# A Nanobody at a Helical Arginine: Notes on a Condensation Domain Interface

The residue that gives this site its character is an arginine. It sits on a target helix among leucines, valines and alanines, a lone positive charge in an oily neighborhood, with a histidine beside it. The target is a condensation domain-containing protein from Streptomyces, and the binder is a nanobody, which meets it through three loops: CDR1, CDR2 and CDR3. Structures and outcomes alike are computed, not measured: each variant is judged by how its modelled interface compares with that of the template, the best design so far.

Target sequence: MSFAQQRLWFLDQLDPGSAEYVVPVVFRVRGPLDVGVLGAALDVLVERHEVLRTCFRVGAGGDPVQVVGDPWHVVVEQVDVSGDADALGAGRAAVESFGHRPFDLGEGRLLRAMTVAVGEDDCLFALAMHHVVV

Starting nanobody: QVQLVESGGGLVQAGGSLRLSCAASRSDVLILEMGWYRQAPGKQRELVADISIPGITNYADSVKGRFTIARDNAKNTAYLQMNSLKPEDTAVYYCNALLISREVLDLWGQGTQVTVSS

Co-folded model of the target and the binder:
Amino acid sequence: MSFAQQRLWFLDQLDPGSAEYVVPVVFRVRGPLDVGVLGAALDVLVERHEVLRTCFRVGAGGDPVQVVGDPWHVVVEQVDVSGDADALGAGRAAVESFGHRPFDLGEGRLLRAMTVAVGEDDCLFALAMHHVVV
Amino acid sequence: QVQLVESGGGLVQAGGSLRLSCAASRSDVLILEMGWYRQAPGKQRELVADISIPGITNYADSVKGRFTIARDNAKNTAYLQMNSLKPEDTAVYYCNALLISREVLDLWGQGTQVTVSS
């Protein structure tokens, strides 16, 4: 682990339920977006980048260690608020809640994805990751 | 259609710096990865740096510590800061992007010349 990774791991151990180290990114996407294609593309990212499939655990001597796991499938969560009177407001609320979900560094799988349909060919795409992978 | 518009190339003395920019023509589309490849005369096009939408970067060994890639997701724009330039860095630099729509579309810019004189 790098010095930066060790510091983030240590801070996570102090408050394991915190979302403080979650990094959300949000995009508004107009036009067709196939969620299956998106999921497959994110799976390629997980395969290419070991940090997205790395578990950060306590080793035998009490020191942090990292264990690289197998590629895993990114399930893209789909939320549809297009029927709401304030679809964009509901969409922003869903994305905000999504960005506040903590990660378990010991479990790995340090990436989450969500689409929120706010209208026809109009969605919010949200991606959340632990700061340790950036 | 989405196009990539490159800028920032030119002539610079060895040891100097340049900053390349690559902007997608639309900011309301999903581009999963952006990056630069370069091609010197008589050589194969090679990866220089890329950055994925989560912010994970890759660099060619020959540019590590000298080049930095960054991305403005809101504008679908990537930047390549090139410091401590060497004559070996002379090439045409091509922006590349992976657009996610009904399918994955591999987008390329027209290229910008970078020339490093000794």

The arginine is R48 and the histidine is H49. In the starting design, binder residues E33 (CDR1) and D50 (CDR2) both form salt bridges with R48. Around them, L30 and L32 of CDR1 and I100 of CDR3 cover target helix residues such as L38, A41 and L45, while I53 and P54 of CDR2 reach the strand residues F27, L127 and M129.

## The CDR2 tip and the outer loops

The changes I53L and I56V in CDR2 come with S101A in CDR3, and this variant ranks far worse. L53 still rests on target F27, and V56 keeps H49 but trades L52 for V133. S101 has more to lose: its side chain hydrogen-bonds to the backbone of P32 and its backbone pairs with that of D34, and A101 keeps neither. Losing that polar anchoring may contribute, since alanine has no hydroxyl to offer.

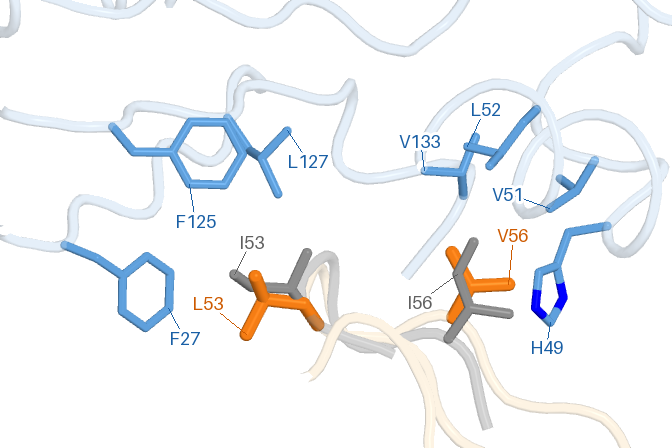
Close-up of I56V and I53L, with old side chains in gray, new ones in orange and target residues F27, H49, V51, L52, F125, L127 and V133 in blue. Here and below, any dashes link polar atoms that lie close in one sampled model; some don't hold up in repeat predictions, and the text doesn't count them.

In CDR1, R26K and D28Y are paired with S52G in CDR2. The variant ranks level with the template, which stays as it is. R26 had bonded to the backbone of target R30, D28 had paired with R30 through its backbone, and S52 had touched L45; all three contacts vanish. In exchange, E33 gains a hydrogen bond to H49, and L98 of CDR3 settles on V44 and L45. The gains perhaps offset the losses.

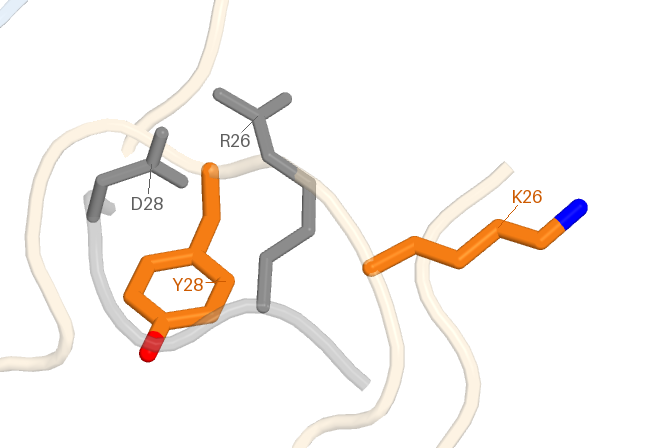
Close-up of D28Y and R26K, with the old binder laid onto the new pose and no target residue close enough to be drawn.

The changes S27Y (CDR1), R102M and E103V (both CDR3) give a variant that ranks worse. S27 only grazes target R28, and Y27 finds nothing lasting. R102 lies against P32, whereas M102 merely brushes V37, as residue 103 does before and after its change. The whole pose shifts, and the R26 and D28 contacts with R30 disappear. The preceding variant lost those same contacts without penalty, so the contacts do not clearly explain this result.

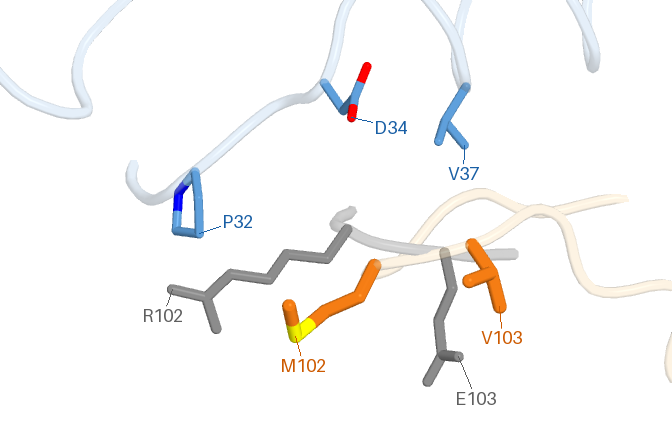
Close-up of R102M and E103V, with target residues P32, D34 and V37.

With D28E in CDR1, I53S in CDR2 and R102P in CDR3, predicted affinity falls sharply. E28 no longer reaches R30, and P102 leaves P32 for a light touch on V37. S53 still lies against F27, but it offers a small polar group where isoleucine offered a greasy one, which probably suits that aromatic surface less well.

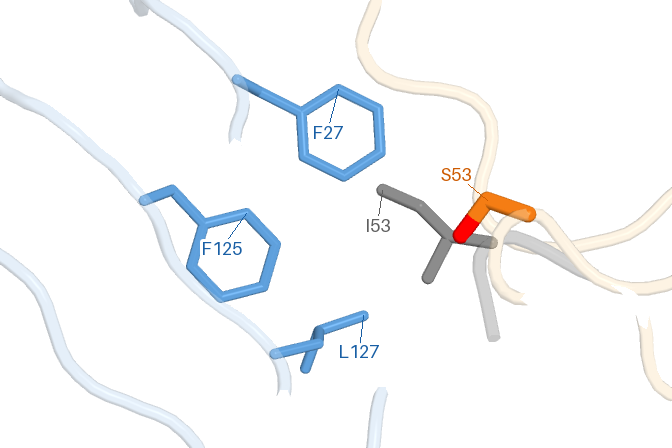
Close-up of I53S, with target residues F27, F125 and L127.

## CDR2 beside H49 and the acids facing R48

The changes are L30I in CDR1 with S52R and I53V in CDR2. This variant ranks better and becomes the new template. I30 gives up L38 but covers F27, V29 and F125. R52 replaces a small contact on L45 with packing on H49 and a side-chain hydrogen bond to the backbone of V133. V53 lightly touches F27, L45, L127 and M129. The pose shifts as well, so credit cannot be divided, though the longer, charged R52 plausibly helps by adding that bond.

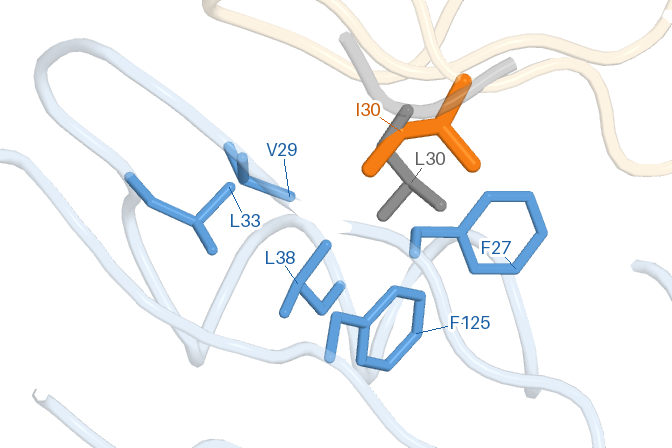
Close-up of L30I, with target residues F27, V29, L33, L38 and F125.

I56V in CDR2 joins I100L and D106G in CDR3, and the variant is expected to be a far weaker binder. V56 keeps the template's contact with V134. L100 stays on L38 but swaps A41 for F125. In this template D106 forms a salt bridge with R48, and glycine has no side chain with which to make one. Leaving the arginine's charge less well matched is a likely cost, even though N96 now hydrogen-bonds to R48.

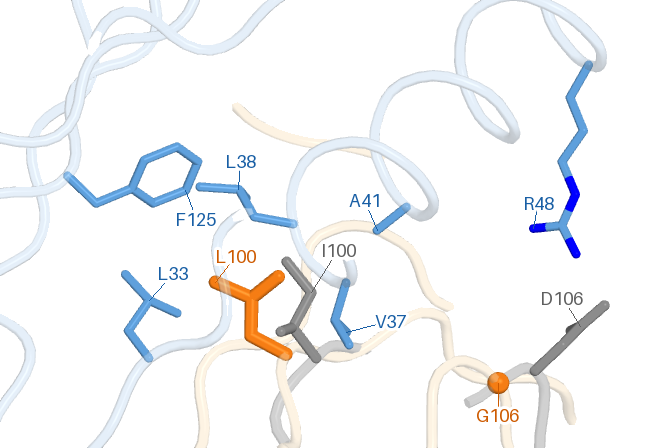
Close-up of I100L and D106G, with target residues L33, V37, L38, A41, R48 and F125.

E33G in CDR1 is tried with E103D and D106Y in CDR3; the result ranks far worse. In the template, E33 touches L45, bridges to R48 and hydrogen-bonds to H49, while D106 also bridges to R48. E103 only skims V37. The model finds no placement it can trust, so new contacts cannot be read. Removing two acids that face one arginine is a reasonable suspect.

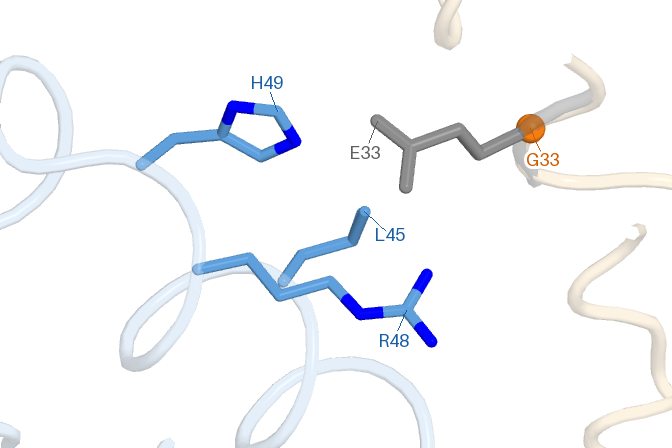
Close-up of E33G, with the variant laid onto the earlier design's pose and target residues L45, R48 and H49.

The changes L32M (CDR1), V53R (CDR2) and D106W (CDR3) produce a variant that is predicted to bind far worse. L32 had filled space against A41 and L45, V53 had brushed the oily strand residues, and D106 had paired with R48. Again the modelled pose is too uncertain to interpret. Here a positive charge enters an oily patch while a negative one leaves R48, and either could hurt.

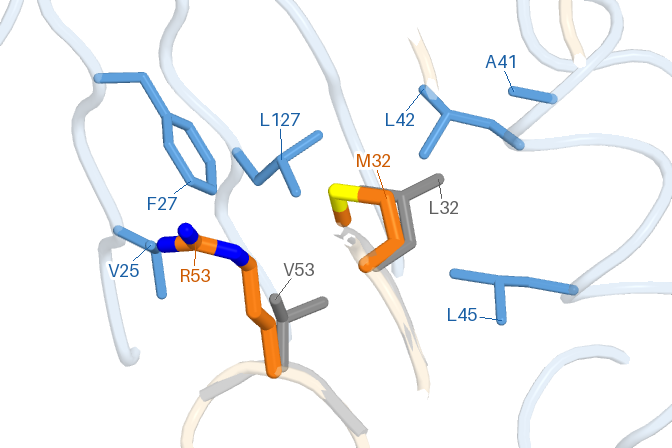
Close-up of L32M and V53R, with the variant laid onto the earlier design's pose and target residues V25, F27, A41, L42, L45 and L127.

## The CDR2 rim and the CDR3 core

Three CDR2 changes, D50W, G55N and I56G, come together, and predicted affinity rises; this variant is the new template. D50, which no longer bridges to R48 after the earlier pose shift, only skims H49, while W50 packs firmly against it. N55 makes faint contact with V23 and V134, and G56 reduces the isoleucine's hold on V134 to a touch. A broad aromatic side chain beside a histidine is a plausible source of the gain, but the three changes are not separated.

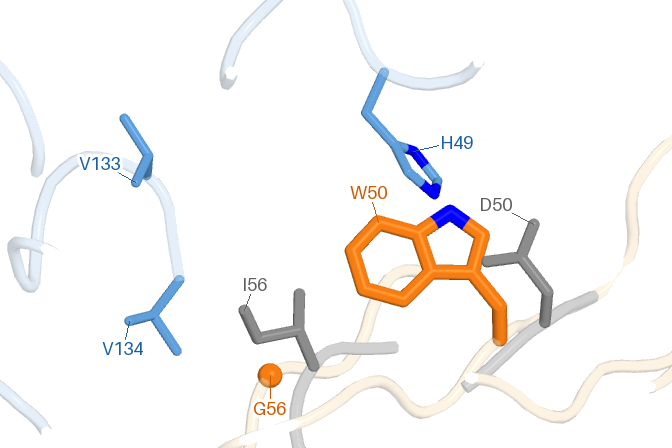
Close-up of I56G and D50W, with target residues H49, V133 and V134.

G56Y in CDR2 accompanies L98G and I100F in CDR3, and the variant ranks far worse. In the template, L98 nestles on V44 and L45, and I100 on L38 and A41. No reliable pose emerges to show what replaces these contacts. Glycine at 98 strips away an oily side chain from an oily surface, which probably counts against it.

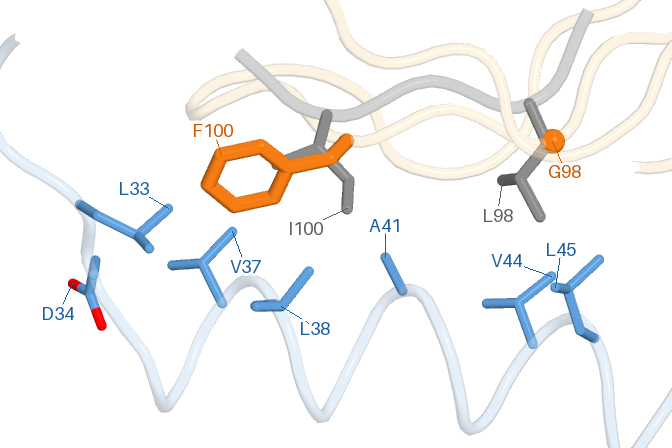
Close-up of I100F and L98G, with target residues L33, D34, V37, L38, A41, V44 and L45.

W50L in CDR2 is combined with L98W and V104Y in CDR3. This one, too, is expected to be a much weaker binder. W50 had covered H49, L98 had covered V44 and L45, and V104 had covered V37, A40 and A41. The new pose is not dependable. Two bulkier aromatics against the helices may simply be too large for the space.

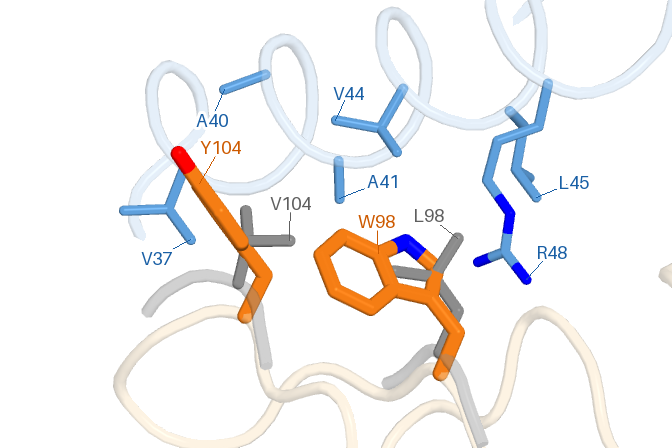
Close-up of L98W and V104Y, with target residues V37, A40, A41, V44, L45 and R48.

N55H and G56L in CDR2, with R102K in CDR3, yield a variant that ranks worse. H55 loses the faint contacts of N55, and K102 grazes V37 just as R102 does. L56 actually gains packing on V23, M129 and V134. Meanwhile I30 leaves F125 and L32 leaves L45, so extra contact at the rim may not repay what the oily center loses.

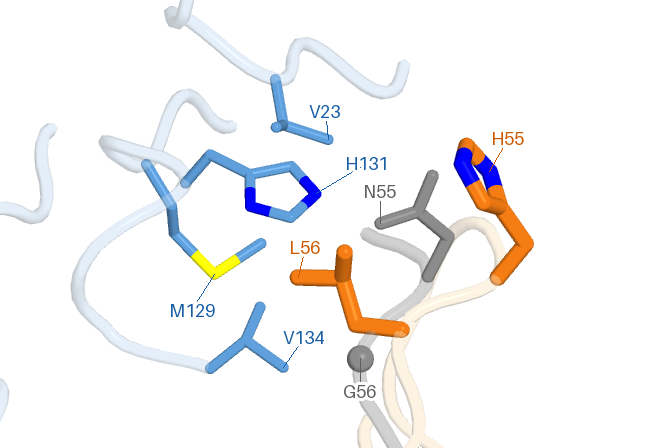
Close-up of G56L and N55H, with target residues V23, M129, H131 and V134.

## The helix face and the strand edge

I31V in CDR1 is joined by I100V and S101G in CDR3. The variant ranks better than the template and replaces it. V31 now brushes F27, where I31 had no lasting contact. V100 stays on L38 but releases A41. S101 has no steady contact in this template, so glycine gives up little there and lightly meets V37. Nearby, L32 adds L42 and V53 packs on F27. A slightly smaller side chain at 100 may ease the fit.

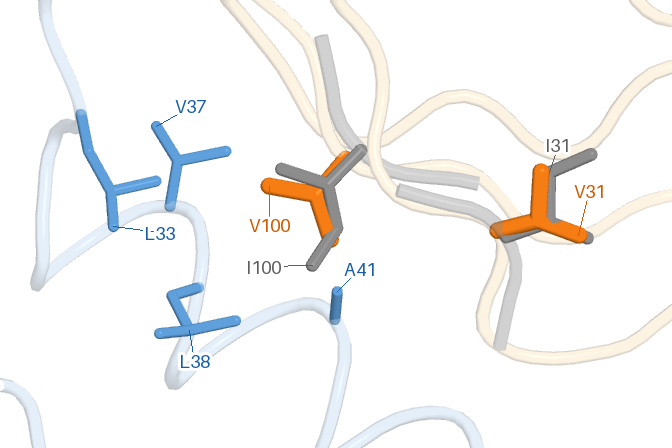
Close-up of I100V and I31V, with target residues L33, V37, L38 and A41.

W50D, N55G and G56M all fall in CDR2, and together they rank far worse. D50 only skims H49, where W50 had packed, and G55 touches nothing. M56 gains M129, V133 and V134, yet R52 loses its hydrogen bond to the backbone of V133. Replacing the aromatic beside H49 with a small acid is a likely part of the cost.

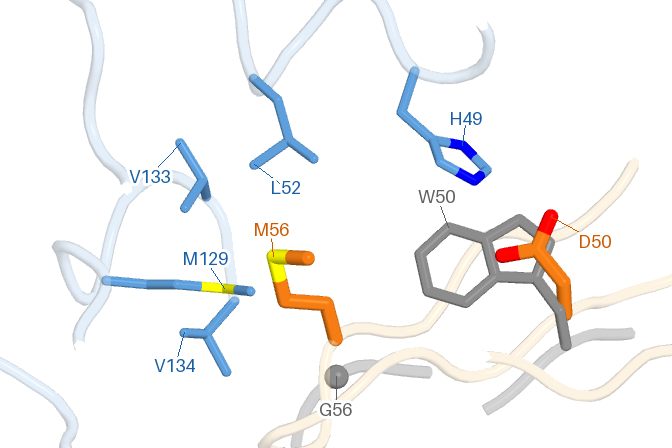
Close-up of G56M and W50D, with target residues H49, L52, M129, V133 and V134.

P54N in CDR2 arrives with N96L and V104K in CDR3, and predicted affinity falls steeply. P54 had covered V23, V25, M129 and V134; N54 keeps only M129, though its side chain hydrogen-bonds to the backbone of V133. L96 loses a faint touch on R48. K104 holds A41 but not V37 or A40, and W50 and R52 lose their contacts with H49 and V133. Polar and charged groups probably fit these oily surfaces poorly.

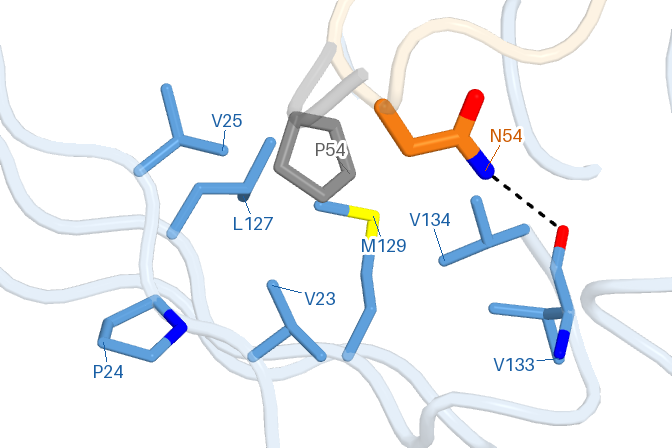
Close-up of P54N, with target residues V23, P24, V25, L127, M129, V133 and V134.

The best design overall is therefore the template carrying I31V, I100V and S101G on top of the earlier accepted changes. It ranks far better than the starting nanobody, and its predicted interface is confident.

Final nanobody: QVQLVESGGGLVQAGGSLRLSCAASRSDVIVLEMGWYRQAPGKQRELVAWIRVPNGTNYADSVKGRFTIARDNAKNTAYLQMNSLKPEDTAVYYCNALLVGREVLDLWGQGTQVTVSS

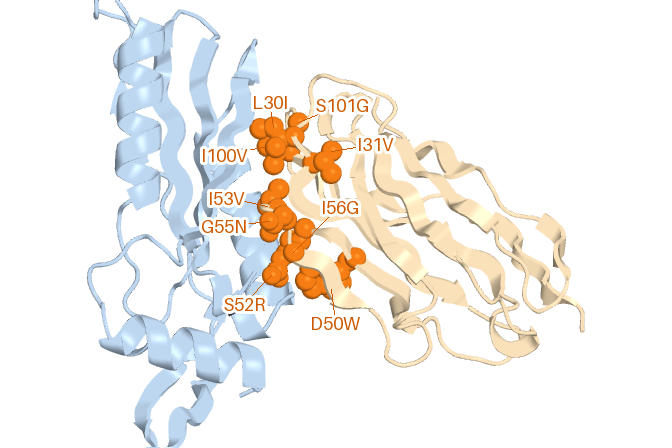
The whole final complex, with the target in pale blue, the binder in pale orange and the side chains that differ from the start as orange spheres.

## What this site asks of a binder

The predictions favor acids facing R48. The final design keeps E33 and D106 there, and every variant that removes either one ranks far worse, though always alongside other changes.

Around that charge, they favor oily side chains of fitted size. L32, L98, V100 and V104 cover the helices, while I30, V53 and P54 cover the strands. At 100, valine appears in a better-ranked variant, while leucine and phenylalanine appear in far worse ones. At 53, valine likewise fares better than leucine, serine or arginine. Glycine or tryptophan at 98, and tyrosine or lysine at 104, also accompany steep falls.

Beside H49, tryptophan at 50 looks favorable, and R52 adds a hydrogen bond to the backbone of V133. At 56, glycine is the choice in the best design; valine, leucine, methionine and tyrosine all sit in lower-ranked variants, even when they gain contacts.

What to avoid, on this evidence, is leaving R48 without its acids, placing polar or charged groups on the oily patches, and adding bulk for its own sake. Because changes were always made in groups, each of these lessons is best treated as a hypothesis to test one position at a time.